Target, Cupin 2 conserved barrel domain-containing protein from Actinomycetes: MIDQPDTIVTYAKDLEWQPVGPLNDQGKGIFVSLMYGDLETAGPTAFLMKYSAGVTAPPHFHGHDYYAVVVSGRFRHYLQDPDEYEVLTPGSTWFQKGNAVHGDTCVGDEDCVLSIFWPQGFDVTFIEDATP

Starting binder, a 93-residue minibinder: GVEEIVEEIYRLAEEYERELRRLLKQAVRLFKFVFDQADDEDKKALKKLLKEFLKLVKKGDITPEEVRKFHRKFRDFYKKIMRKAREEEEEEQ

Co-folded model of the target and the binder:
Amino acid sequence: MIDQPDTIVTYAKDLEWQPVGPLNDQGKGIFVSLMYGDLETAGPTAFLMKYSAGVTAPPHFHGHDYYAVVVSGRFRHYLQDPDEYEVLTPGSTWFQKGNAVHGDTCVGDEDCVLSIFWPQGFDVTFIEDATP
Amino acid sequence: GVEEIVEEIYRLAEEYERELRRLLKQAVRLFKFVFDQADDEDKKALKKLLKEFLKLVKKGDITPEEVRKFHRKFRDFYKKIMRKAREEEEEEQ
């Protein structure tokens, strides 16, 4: 059995997106495309996250810290007040401490894509119950 | 104690189907988050709720709606804690 090749390229059009929550009637929601690691187990994890235009992640927290950069779109990240920080444009970065409630919104008419790194792994807990 | 019950629910969750397993683990994570911030009175109430939750999870027939019901009960404690904290800040000002 051979290990991975020296390099692996995945073009944007070939990315596989999986939903990470409910979708509305138009198929809008939040999606993940994994780059490294695992969505269900501990350990370093990196993925792209796509918010459909206008989608909000309601108040939630994670068990661990993360670091993020905006790849495309216009994005808001906040602890309580949606406009407590300026709109994040491509190239903007942020750190989010684990076990701290925050919210996120993709603003405007275009989808938002983020690249997120989780040194200790990904999980998510919404304050409100998840709907089917 | 509480930690032992939490770990048992995590272990039992692995025996459920993927969607219900995800709901179970999320509810437990919310419980832990709220419990750590609760005062002694609320900790006692939360522990009793967790024991009820364990009973249902252990029977092997808990439904998604029952899991959501416990999630909402834990959320209600979170809201109570945040309200108390805000009221205390206002009195000190």

All structures and effects on binding here are computed, with none measured in an experiment.

## Candidate 1

What happens when the starting binder, the first template, takes L24->I in helix 2 and E92->A in helix 4?

Prediction: The pair is helpful and becomes the new template, the best design so far. Neither position makes lasting contact with the target before or after, so contacts do not explain the gain.

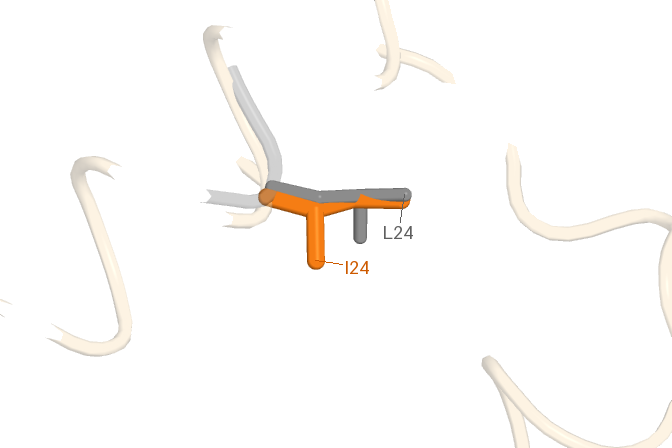
L24->I, with no target residue near enough to draw; close-ups show old side chains in gray, new ones in orange and target residues in blue. The close-ups each come from a single predicted structure, whose polar contacts are dashed; some don't hold up in repeat predictions, and the text doesn't count them.

## Candidate 2

How does the template respond to R29->A in helix 2 with H71->F in helix 4?

Prediction: The pair is very harmful, and the binder can no longer be placed reliably. R29 lay against target D123 and T125, hydrogen bonding to T125 and the V124 backbone. H71 rested on target D129 and hydrogen bonded to the backbone of F126 and I127. Neither replacement side chain can form such bonds, which probably explains the loss.

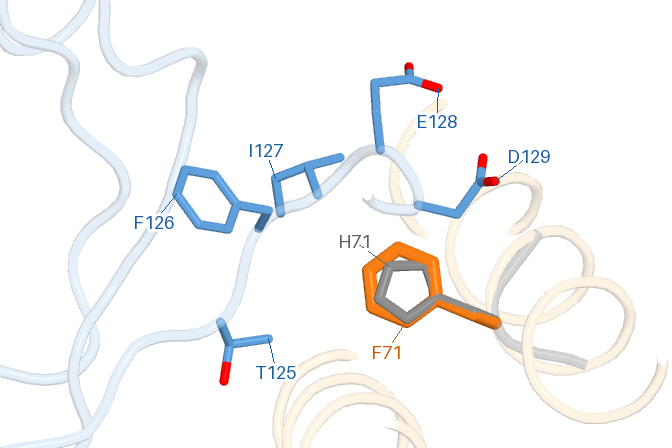
H71->F, overlaid on the earlier pose, beside target residues T125 to D129.

## Candidate 3

What about H71->F with Q26->I in helix 2?

Prediction: Together they are strongly harmful. Q26 sat against target T125 and hydrogen bonded to the F126 backbone, whereas I26 and F71 only graze the target. Binder R29, R68 and R72 also lose packing. Exposed backbone seems to need polar partners, though the blame cannot be divided.

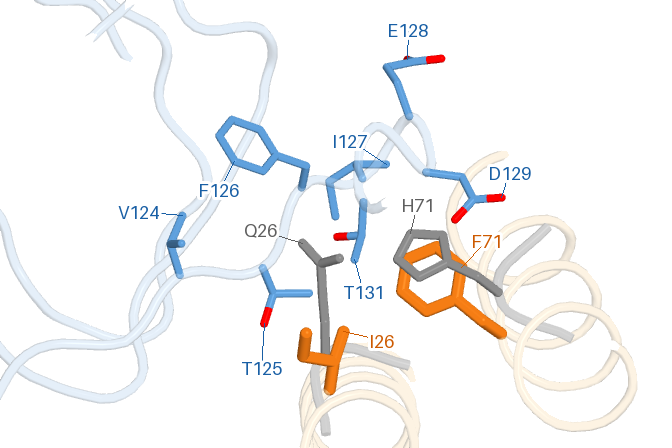
H71->F and Q26->I with target residues V124 to D129 and T131.

## Candidate 4

What does R22->H in helix 2 do?

Prediction: It is harmless, with no clear gain, so R22 stays. A salt bridge to target E40 becomes a hydrogen bond, suggesting that a polar partner is enough here.

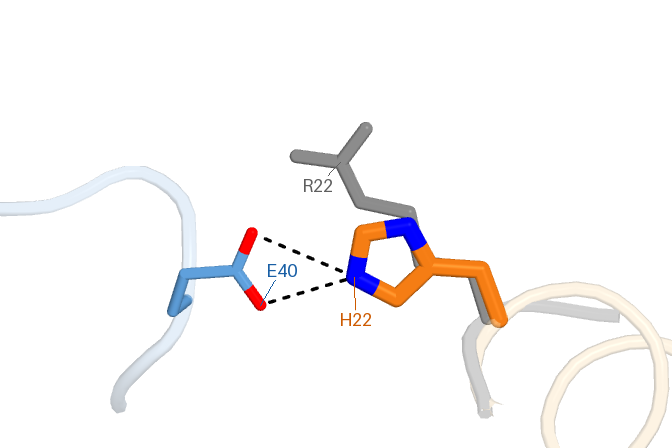
R22->H beside target E40.

## Candidate 5

How does F33->I in helix 2 fare with H71->Y?

Prediction: This is very harmful. I33 keeps the contacts of F33 with target F61, N99 and V101, but Y71 gives up histidine's backbone bonds and leans on target T125 and A130. The binder shifts, and its Q26 and R29 lose their backbone bonds while finding other contacts. The larger ring at 71 may be responsible, but it is not tested alone.

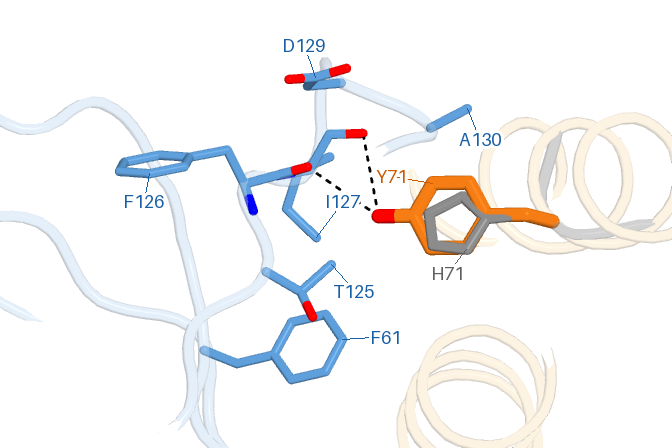
H71->Y, with the old binder overlaid on the new pose, near target T125, F126, I127, D129 and A130.

## Candidate 6

What follows from R18->E in helix 2 and R75->N in helix 4?

Prediction: The combination is highly harmful. R18 formed a salt bridge with target E40, and E18 puts a like charge there instead. N75 still touches target I127 but lacks arginine's salt bridge to E128, and binder K79 loses its bridge to E128 too. Poorer charge matching is the likely cause.

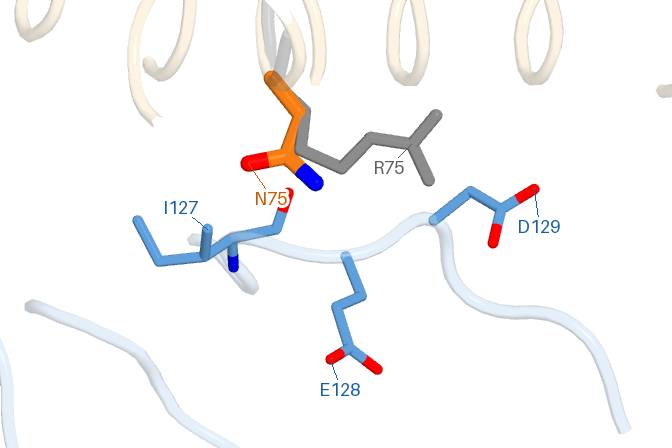
R75->N with target I127, E128 and D129.

## Candidate 7

What is the effect of H71->I alone?

Prediction: It is very harmful. Isoleucine cannot replace histidine's hydrogen bonds and makes no persistent target contact. Binder F33, R68 and R72 lose some packing, and new contacts from R29, L30 and R75 do not compensate. H71 appears to be an anchor in its own right.

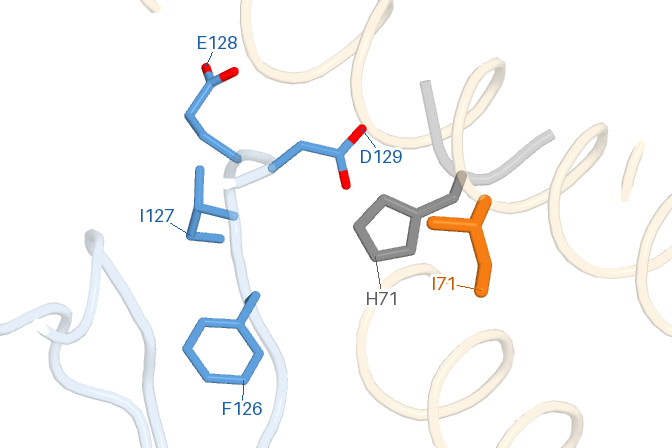
H71->I beside target residues F126 to D129.

## Candidate 8

What does K79->Y in helix 4 bring?

Prediction: It is helpful, and Y79 joins the template. Lysine offered a salt bridge to target E128. Tyrosine hydrogen bonds to that residue and also lies against target I127, so it plausibly gains by covering a hydrophobic side chain while keeping a polar link.

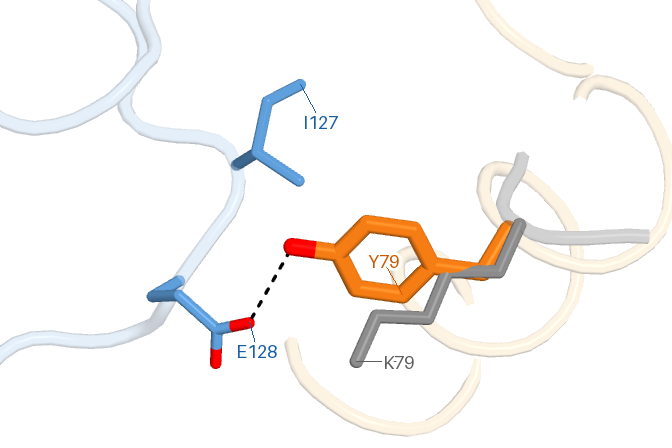
K79->Y with target I127 and E128.

## Candidate 9

How do R29->S and F33->V fare together?

Prediction: They are strongly harmful. S29 touches target F61 but loses arginine's hold on D123 to T125, and V33 no longer reaches target V101. Binder Q26 moves its backbone bond from target F126 to V124. Both replacements may be too short to span the gap.

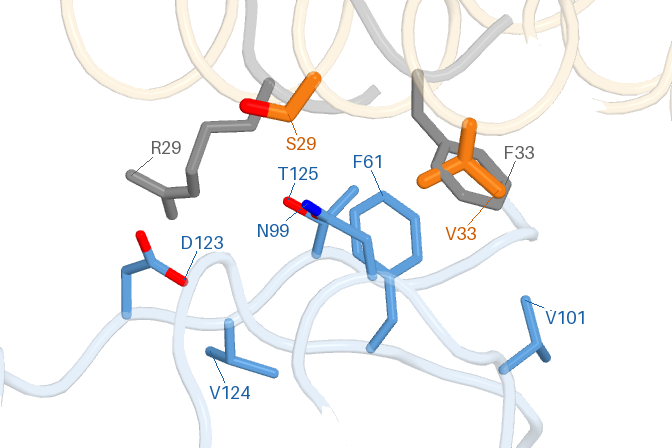
R29->S and F33->V with target F61, N99, V101 and D123 to T125.

## Candidate 10

What happens with L30->Y in helix 2?

Prediction: It is very harmful, leaving no dependable binding pose. L30 only brushes target F61, T125, F126 and I127. A lightly touching residue need not have room to grow, and the bulky, polar-tipped ring may crowd this site.

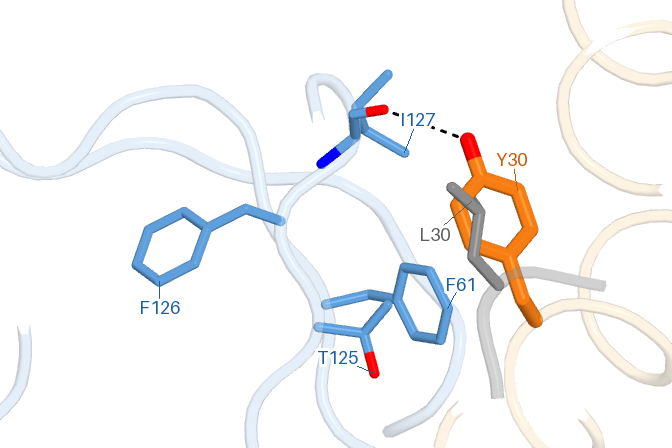
L30->Y among target F61, T125, F126 and I127.

## Candidate 11

What does R29->G do by itself?

Prediction: The substitution is highly harmful. Arginine's packing and hydrogen bonds along target D123 to T125 give way to faint contact with F61 and T125. Glycine may also weaken the helix, but the poor results of the pairs containing alanine or serine here fit a need for arginine's long, polar side chain.

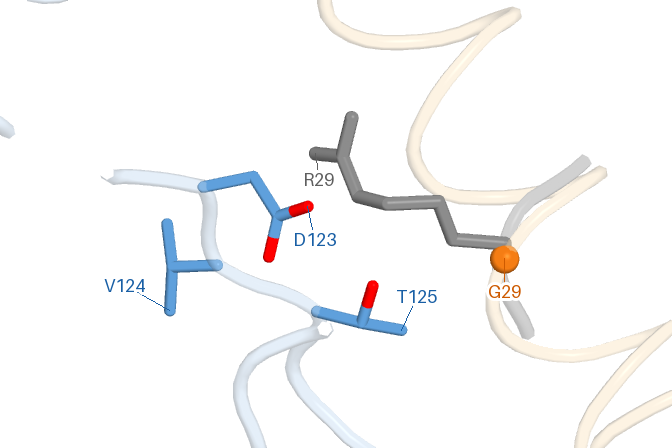
R29->G beside target D123, V124 and T125.

## Candidate 12

What comes of I9->V in helix 1 with L23->K in helix 2?

Prediction: The pair is helpful, and both enter the template. Position 9 stays out of contact. L23 had no regular partner, but K23 forms a salt bridge with target D129 and a hydrogen bond with T131. Binder R72 loses its bridge to D129, while R68 gains a bond to the target's P132 backbone. K23 is the likelier contributor, though it is not tested separately.

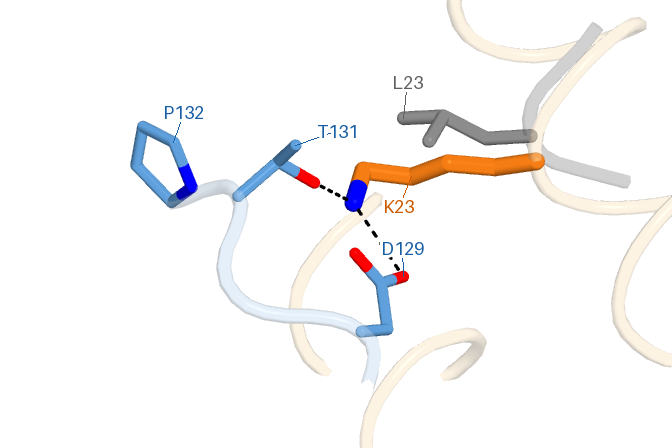
L23->K with target D129, T131 and P132.

## Candidate 13

How does the template take F33->L with H71->Y?

Prediction: The result is very harmful. L33 loses target V101. Y71 bonds to the target's F126 backbone but misses that of I127, and rests on T125 instead of D129. Binder K23, Q26 and R29 each lose a hydrogen bond, despite some new contacts. Tyrosine seems an incomplete stand-in for histidine, although L33 may share the blame.

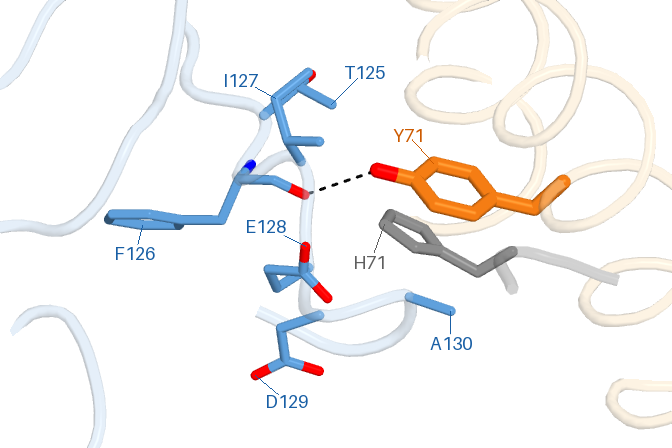
H71->Y with target residues T125 to A130.

## Candidate 14

What about R68->L and Y78->I, both in helix 4?

Prediction: They are strongly harmful. R68 lay against target P132 and bonded to its backbone, whereas L68 touches D129 instead. Y78 spanned target V101 and I127, but I78 reaches only I127. Binder K23 also loses its bond to target T131. Shorter reach at either position could explain the decline.

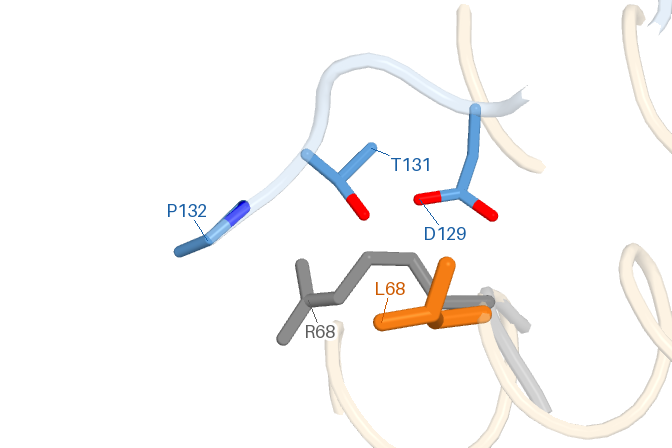
R68->L near target D129, T131 and P132.

## Candidate 15

What is the effect of Q26->N with H71->E?

Prediction: This pair is very harmful. N26 preserves glutamine's contacts with target T125 and F126. E71 loses the backbone bonds and brings negative charge close to target D129, making it the more likely culprit. Binder K23 and R68 also lose hydrogen bonds to the target's tail.

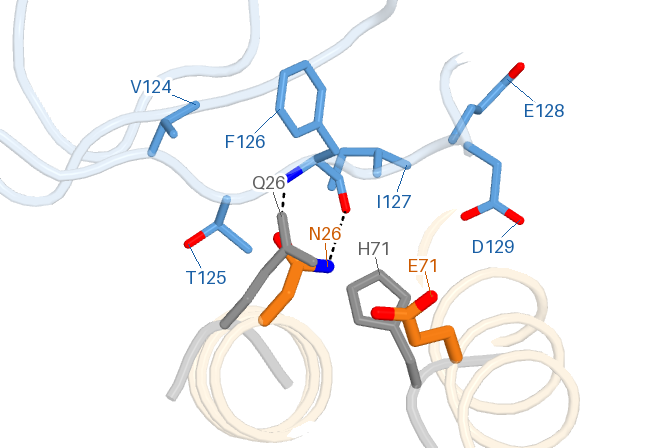
Q26->N and H71->E with target residues V124 to D129.

## Candidate 16

How do R68->Y and Y78->A fare?

Prediction: The combination is highly harmful. Y68 spreads over target D129, T131 and P132 but lacks the backbone bond to P132. A78 keeps target I127 and loses V101. The wider contact at 68 apparently cannot offset the missing bond, the missing ring at 78, or both.

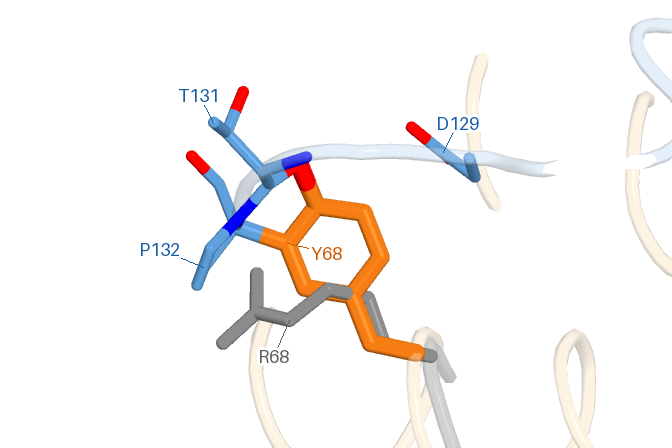
R68->Y with target D129, T131 and P132.

## Candidate 17

What does R72->K in helix 4 change?

Prediction: It is harmless, scarcely altering the result, and R72 is retained. In this template neither residue holds a lasting target contact, which probably makes the exchange of positive side chains easy to tolerate.

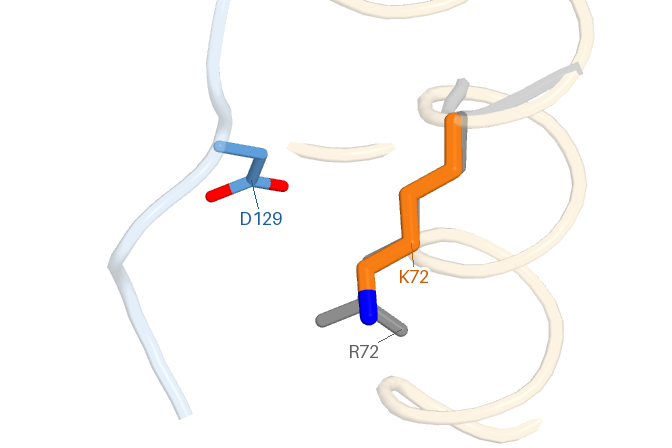
R72->K near target D129.

## Candidate 18

What follows from Q26->H with R68->W?

Prediction: The pair is very harmful. H26 keeps glutamine's contacts and adds packing against target F126. W68 leaves target P132 for D129, and binder K23 loses its links to both D129 and T131. Disruption of the tail by the large ring is plausible, but H26 cannot be ruled out.

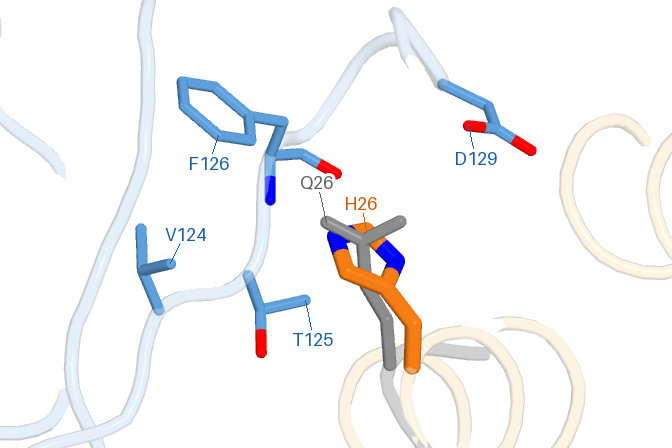
Q26->H with target V124, T125, F126 and D129.

## What this target wants

The best design is candidate 12, which carries I9->V, L23->K, L24->I, K79->Y and E92->A. It is predicted to be much better than the start, with a confidently modelled interface.

Final sequence: GVEEIVEEVYRLAEEYERELRRKIKQAVRLFKFVFDQADDEDKKALKKLLKEFLKLVKKGDITPEEVRKFHRKFRDFYYKIMRKAREEEEEAQ

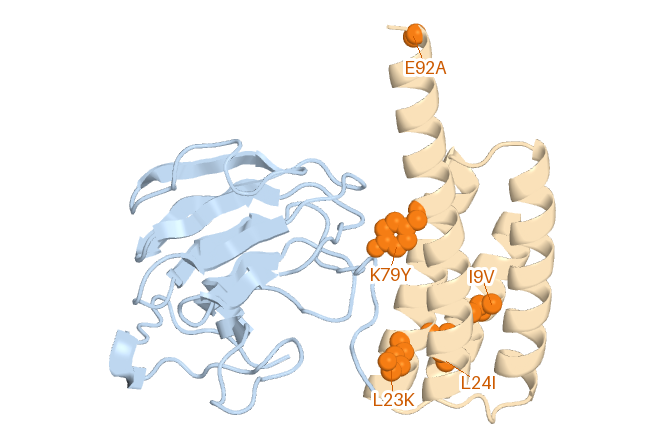
The final complex, with the target pale blue, the binder pale orange and side chains that differ from the start as orange spheres.

The predictions favor a binder whose helices 2 and 4 hold the target's C-terminal loop, D123 to P132, by hydrogen bonding to its backbone. Binder R29 serves target V124 and T125, and H71 serves F126 and I127. These have the firmest support, since a single substitution at either is very harmful. Q26 and R68 add backbone bonds at target F126 and P132, though they are changed only in pairs.

Around these anchors, the predictions favor positive side chains facing the target's acids: R18 and R22 at E40, K23 at D129 and R75 at E128, with histidine tolerated at 22. They also favor aromatic cover, with F33 against target F61, N99 and V101, Y78 across V101 and I127, and Y79 combining contact at I127 with a hydrogen bond to E128.

The changes to avoid, on these predictions, are shortening R29, replacing H71 and putting tyrosine at 30. Paired substitutions also argue against negative charge near target E40 or D129, hydrophobic or aromatic replacements for R68, and smaller side chains at 33 or 78.